Researcher: The target is eukaryotic translation initiation factor 3 subunit K: MVEAMRQSIADMIKGIERYNPIHLPTLEQYVDVQARENAYDLEANLTVLKLYQLNPQSFKNDVAAQILLKALTNLPHTDFVLCKCLLSEKIMQEDLINQVIYLGDILERCEFQHFWERMSQIPMTELCDRIVGFKDSIRKFVCHVVGITFQTIDKGLLAQLLGDIDGKNVS

The starting minibinder is: SNDEALEKLFEIFLKLLESGSDEIVINASFDDDGSVTFEIRAADDDDDDRETVRFSDFADNDFFREIARRFARRQGRRRFQ

A model of the two together, with the target as the first chain:
């Protein structure tokens, strides 16, 4: 289902139509589908953020938060930075958005133990739980960073950097 | 692809977390073409048990290189040039 939507969405937002706010409800629904089906479409998500920028009255903080969190699942690509560039100062001051930006910033600083601690707290844990595969996507990024950093690593430390993984969460 | 390499690397680390050894050994080889190859094993295992993962395009991702450099400095390690 999500793959058929991908093509339909791409066709819908071609050219000038990407600036037409009538498409927002469909694009917002597609953001939710991406989270539930572990899919990702940066172009569509940036279009949503651009439409919010051009139509501030249509802004939905829960949709924007989800777009920002999904961008983190594609680290080390710069998707999160690109998404932040489309946010106004007013939007970045929203409590929920501010917390998501903080979470992403500590992840980009490789403060992994701090990231997992903060992500496990309300409201972040509720938001991230809605995104299928979120934790494992972050864990893959952490593994990549660990691989280029350590010649030896203690198993206890590795488990902590991966969010206190204890085998029950092995997928 | 690099997505497949990430999956494999994750699977290797998960498997080694369940091993009896207290430490994991990682050897990273950086090639002239910008790729990196990881050879990974439990410290108690023979070198013959090592698993290998290769990433292309490592040198082409300046953002990732900066992230990794920051993490290495925080851990007191100097692995990158």
């Amino acid at each position: 289902m999500v793959e058929a939507m991908r093509q339909s969405i791409a066709d819908m937002i071609k050219g000038i139509e990407r600036y037409n706010p009538i498409h927002l409800p469909t694009l917002e629904q597609y953001v939710d589908v991406q989270a539930r089906e572990n899919a990702y479409d940066l172009e569509a998500n940036l279009t949503v953020l651009k439409l919010y920028q051009l139509n501030p009255q249509s802004f939905k903080n829960d949709v924007a938060a989800q777009i920002l969190l999904k961008a983190l699942t594609n680290l080390p690509h710069t998707d999160f930075v690109l998404c932040k560039c489309l946010l106004s100062e007013k939007i970045m001051q929203e409590d929920l958005i501010n917390q998501v930006i903080y979470l992403g910033d500590i992840l980009e600083r490789c403060e992994f133990q701090h990231f997992w601690e903060r992500m496990s707290q309300i409201p972040m844990t509720e938001l991230c739980d809605r995104i299928v595969g979120f934790k494992d996507s972050i864990r893959k990024f952490v593994c990549h960073v660990v691989g280029i950093t350590f010649q030896t690593i203690d198993k206890g430390l590795l488990a902590q950097l991966l969010g206190d993984i204890d085998g029950k969460n092995v997928s | 692809s690099n997505d497949e390499a990430l999956e494999k690397l994750f699977e290797i680390f998960l498997k080694l977390l369940e091993s009896g050894s207290d430490e994991i050994v990682i050897n990273a080889s950086f090639d002239d073409d910008g790729s990196v190859t990881f050879e990974i094993r439990a410290a108690d295992d023979d070198d013959d048990d090592r698993e290998t993962v290769r990433f292309s395009d490592f040198a082409d991702n300046d953002f990732f290189r900066e992230i990794a450099r920051r993490f290495a400095r925080r851990q007191g390690r100097r692995r990158f040039q």

Modeller: Every structure and binding effect discussed here is a computed prediction, not a measurement.

Researcher: The first round makes I26Y/Q75N in the binder. What happens?

Modeller: It ranks far worse than the starting design, which remains our reference, the best design so far. Binder I26, on the first strand, rests against target G147 and F150 and pairs its backbone with Q151. Binder Q75, on the second helix, also meets target F150. The variant cannot be placed reliably, so there are no new contacts to show which substitution is responsible.

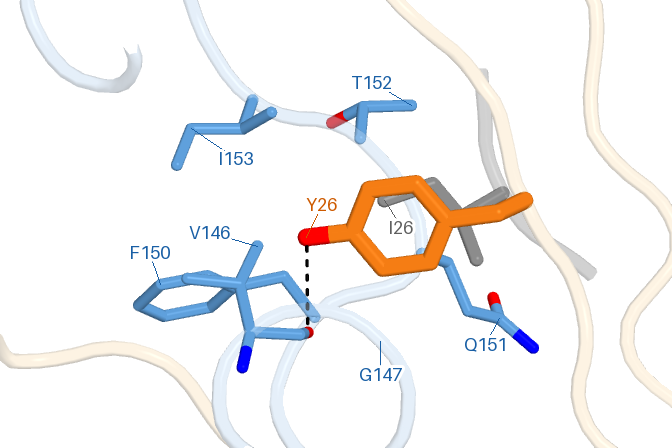
Binder I26Y near target G147, F150 and Q151, with the old side chain gray, the new one orange and target residues blue. Dashes in these pictures mark polar contacts in a single prediction; the text follows the consensus of the predictions, so the two can differ.

Researcher: What about L16I/F71W?

Modeller: That pair is predicted to bind more weakly and is dropped. Binder position 16, on the first helix, only grazes target K155 with either residue. F71, on the binder's second helix, sits among target C110, F112, V145, V146, T149, F150 and L161. Tryptophan keeps these except V146. It may be too bulky for this mostly hydrophobic pocket, though its effect is not isolated.

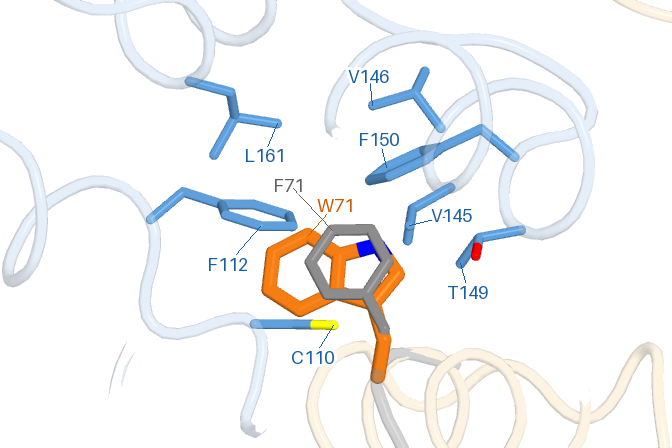
Binder F71W among target C110, F112, V145, V146 and F150.

Researcher: How does F13I/I26F fare?

Modeller: It scores about level with the reference, which stays. On the binder's first helix, isoleucine at 13 keeps target C143 and L158 but gives up V146. Phenylalanine at 26 trades target F150 for V146 and I153 while preserving the backbone pairing, so the changes may offset each other. An aromatic ring can apparently fit at 26, which makes ring bulk alone a poor explanation for the first round.

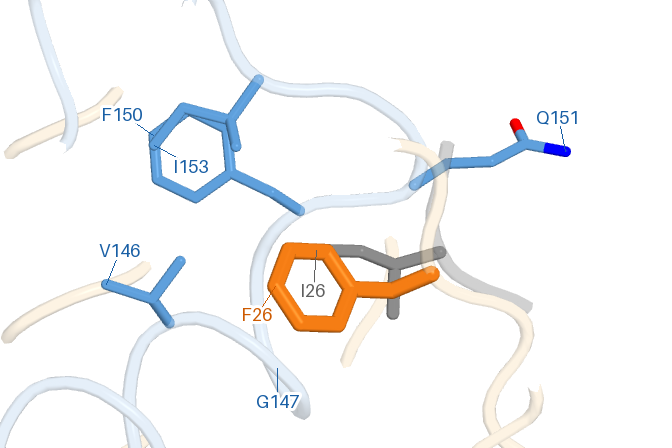
Binder I26F beside target V146, G147, Q151 and I153.

Researcher: And F80Y on its own?

Modeller: Predicted affinity is essentially unchanged, and the substitution is not kept. F80, in the binder's tail, only brushes target I148, and tyrosine finds no lasting partner. Binder R77 also loses target T149 and F150, suggesting that those contacts contribute little.

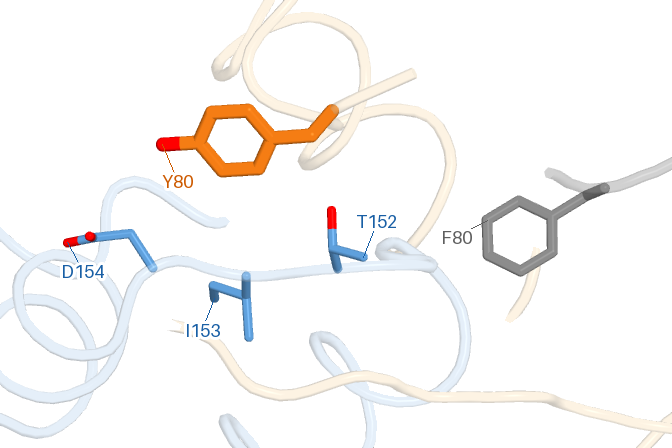
Binder F80Y near target T152, I153 and D154, with the old binder laid onto the new pose.

Researcher: What does L6W/L17W do?

Modeller: It is predicted to destabilize the complex greatly, so the reference stands. Both leucines belong to the binder's first helix. L6 lies against target K140 and H144, while L17 touches target K155, L158 and A159 and hydrogen-bonds to K155 through its backbone. The larger tryptophans may crowd the helix off that surface, but no dependable bound structure emerges to confirm this.

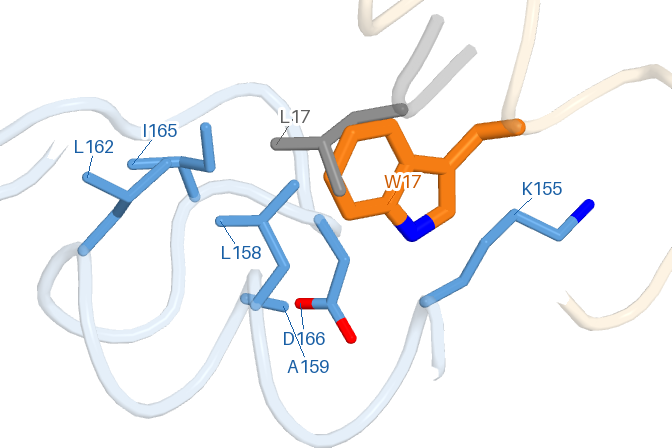
Binder L17W with target K155, L158, A159 and L162.

Researcher: Next is F13W/R79E.

Modeller: This scores far below the reference and is discarded. Binder F13 normally nestles against target C143, V146 and L158. R79, in the binder's tail, lies along target I148, T149 and Q151 and hydrogen-bonds to the F150 backbone. The variant's placement is too uncertain to interpret. Overfilling at 13 and reversing the charge at 79 are both plausible causes.

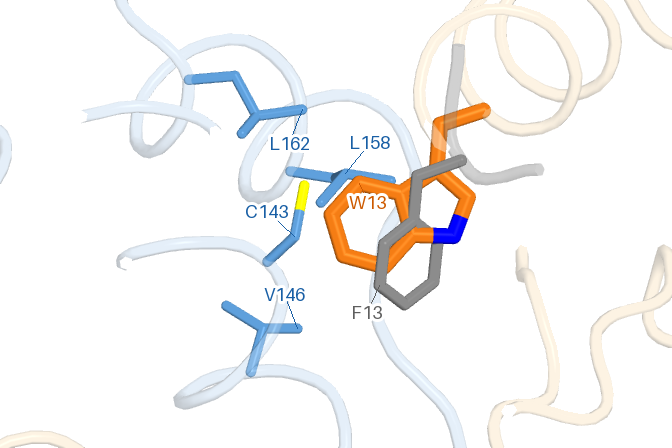
Binder F13W beside target C143, V146, L158 and L162.

Researcher: What is the prediction for F10V/L14M?

Modeller: The pair is expected to reduce affinity and is not adopted. On the binder's first helix, F10 spans target D136, R139 and K140, whereas valine reaches only K140 and C143. Methionine at 14 keeps target I165 and exchanges V170 for L162. A broad ring may cover the carbon stretches of those charged side chains better, and valine generally suits helices poorly, but the methionine could also contribute.

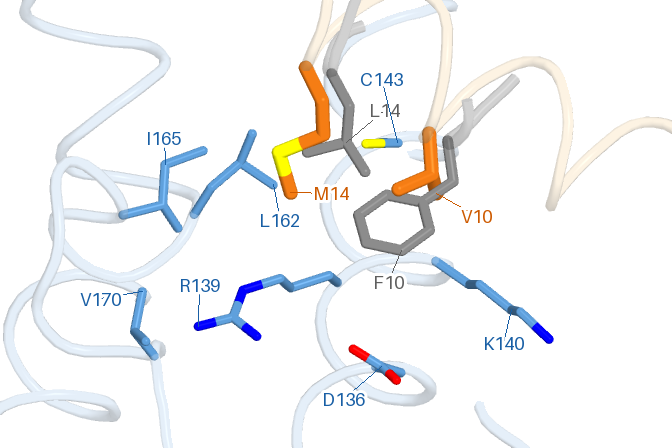
Binder F10V/L14M with target D136, R139, K140, C143, L162, I165 and V170.

Researcher: How about L17Q/F80L?

Modeller: It is predicted to bind much more weakly, leaving the reference in place. Binder Q17 keeps target K155 and L158 and adds a hydrogen bond to the K155 backbone, but loses A159. Leucine at 80 has no stable contact, much like the tolerated tyrosine. That points tentatively to position 17, where a polar amide may be a poor replacement for leucine against a hydrophobic patch.

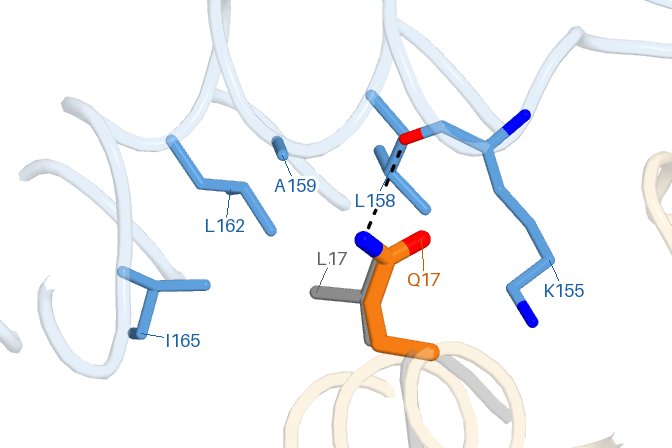
Binder L17Q near target K155, L158 and A159.

Researcher: What comes of N61I?

Modeller: The ranking hardly moves, and the reference is retained. N61, on the binder's second helix, skims target P76 and H77, and isoleucine makes no persistent contact. Elsewhere, binder F63 loses target P76, T78 and E108, while binder F58 gains target H144 and binder A68 gains target T149. The contacts seem to redistribute without net benefit.

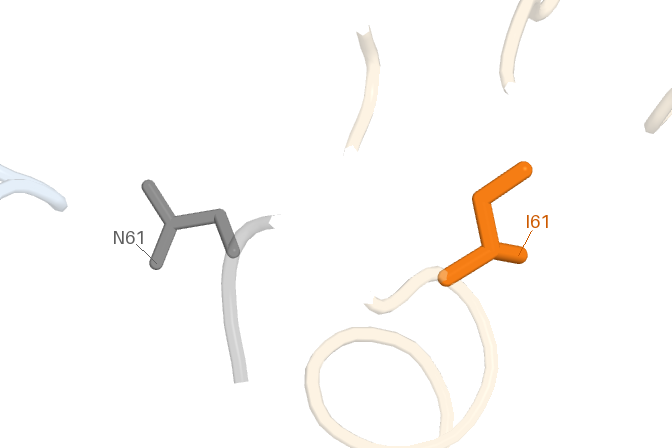
Binder N61I, with the old binder laid onto the new pose and no target residue close enough to draw.

Researcher: And E23R/F55I?

Modeller: No appreciable change in affinity is expected, and neither is carried forward. Position 23, on the binder's first strand, stays at the fringe of target I153 and K155 with either charge. On the binder's third strand, isoleucine at 55 meets target H144 just as phenylalanine does.

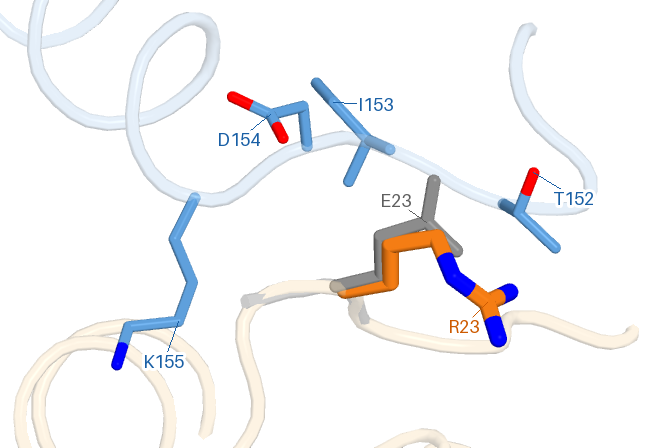
Binder E23R alongside target T152, I153, D154 and K155.

Researcher: What about F55M alone?

Modeller: It ranks about even with the reference, so it is set aside. Methionine also maintains the contact with target H144. Together with the previous round, this suggests that binder position 55 accepts various hydrophobic side chains and needs no ring.

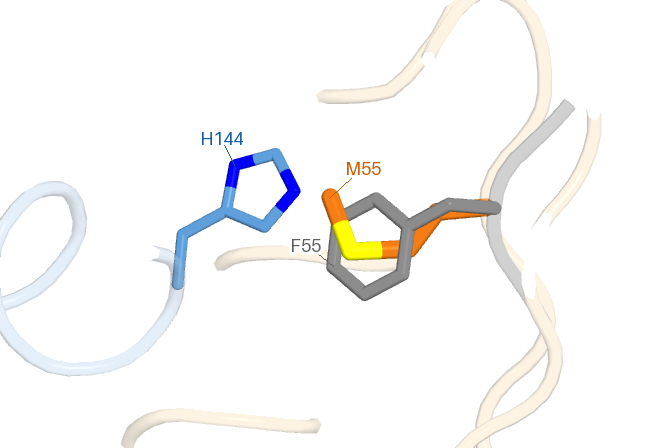
Binder F55M next to target H144.

Researcher: How does I67Y fare?

Modeller: It is expected to enhance affinity and becomes the new reference. I67, on the binder's second helix, touches target C110 and F141. Tyrosine retains both, extends to L75, P76 and E108, and hydrogen-bonds to E108. The site seems to suit a ring that covers hydrophobic surface while offering a hydroxyl at the polar rim. New hydrogen bonds also join binder D60 to target H77 and binder R70 to the target E108 backbone, although some contacts elsewhere disappear, including that of binder F64 with target V145.

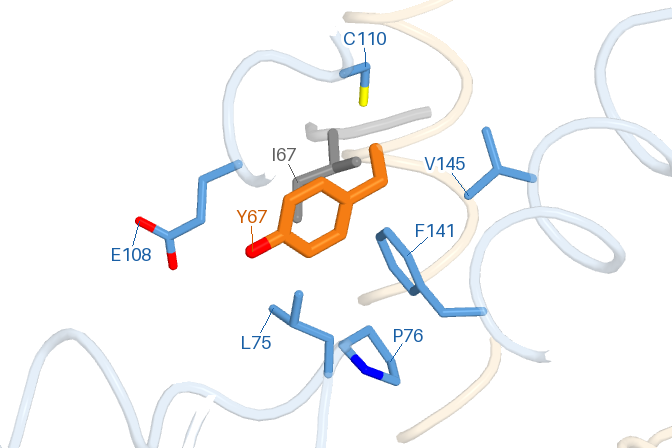
Binder I67Y among target L75, P76, E108, C110 and F141.

Researcher: With Y67 in place, what does R78F do?

Modeller: Predicted binding stays much the same, so arginine remains. Neither side chain at this position in the binder's tail engages the target consistently, which presumably leaves the added ring nothing to bury against.

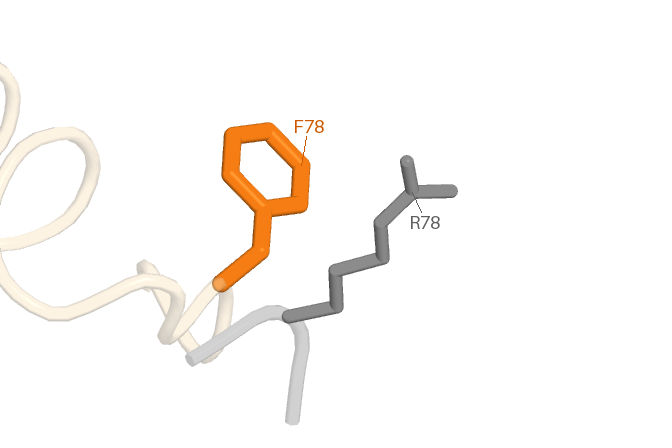
Binder R78F, with no target residue near enough to draw.

Researcher: What happens with F64A/R79N?

Modeller: The pair is predicted to bind more tightly, and both join Y67 in the reference. F64, on the binder's second helix, contacts target P76, F141 and H144, and alanine keeps only H144. Binder R79 has no regular partner by this stage, and asparagine merely skirts target T149 through T152.

Those local contacts do not explain the gain. Elsewhere, however, binder F13, R65 and R70 pick up target V146, I148 and R109, respectively. A small, helix-favoring alanine may let the helix settle around the larger Y67, but neither substitution can be credited separately.

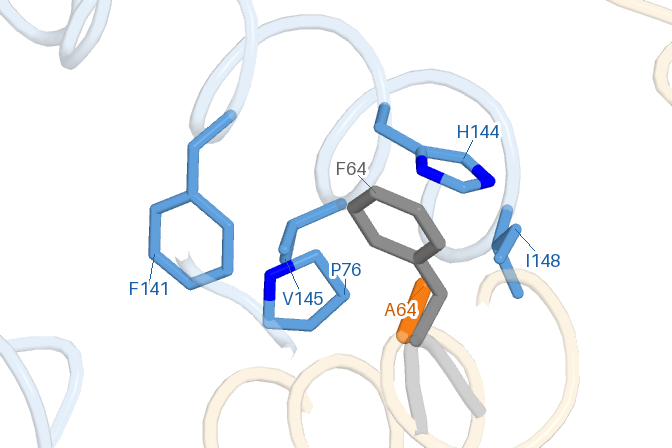
Binder F64A with target P76, F141 and H144.

Researcher: And D31H/F71L?

Modeller: It scores on a par with the reference and is not taken up. Position 31, on the binder's first strand, has no sustained contact before or after. Leucine at 71 occupies much the same target pocket as phenylalanine, losing L161 and gaining V146. Considering the earlier tryptophan, this pocket may accept a smaller hydrophobic residue more readily than a larger one, though both come with a second substitution.

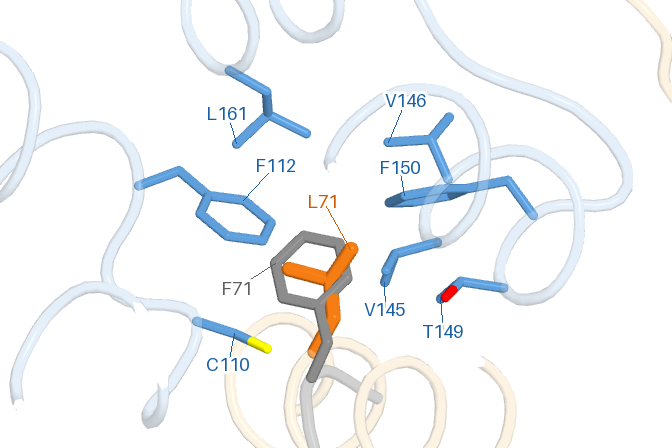
Binder F71L among target C110, F112, V146, F150 and L161.

Researcher: Which design is best overall?

Modeller: The one carrying F64A/I67Y/R79N, which ranks better than the start and has a confidently predicted interface: SNDEALEKLFEIFLKLLESGSDEIVINASFDDDGSVTFEIRAADDDDDDRETVRFSDFADNDFAREYARRFARRQGRRNFQ

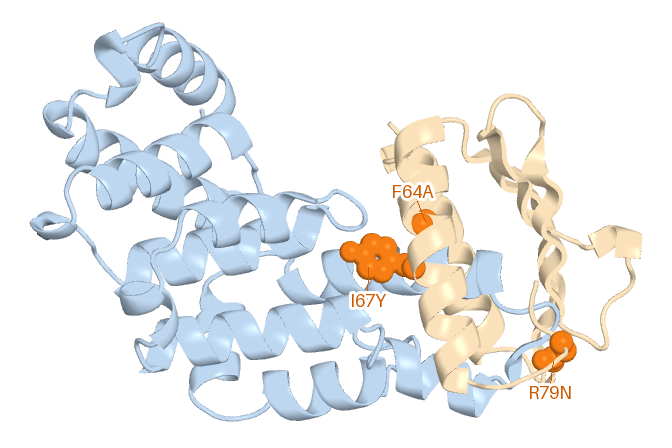
The final complex, with the target pale blue, the binder pale orange and the side chains of F64A/I67Y/R79N as orange spheres.

Researcher: So what does this target want from a binder?

Modeller: The predictions favor a broad hydrophobic face with backbone pairing along its edge. On the binder's first helix, L6, F10, F13, L14 and L17 cover the target around K140, C143, L158 and I165. Binder I24 and I26 pair with the target strand at I153 and Q151. Binder F38 and a hydrophobic residue at 55 meet target H144, and binder E7 and R74 form salt bridges with target K140 and E111.

On the binder's second helix, the clearest preference is tyrosine at 67, reaching from target F141 to E108. Phenylalanine or leucine suits 71, and alanine at 64 is favored together with asparagine at 79 once Y67 is present. The changes tried at binder positions 23, 31, 61 and 78, and tyrosine at 80, appear to offer little.

The cautions are less certain because they come from paired substitutions. The predictions disfavor the designs with tryptophan at binder positions 6, 13, 17 or 71, as well as I26Y/Q75N, F10V/L14M and L17Q/F80L. They favor keeping leucine at 17 and a broad ring at 10, and adding bulk where it can reach new surface and a polar partner.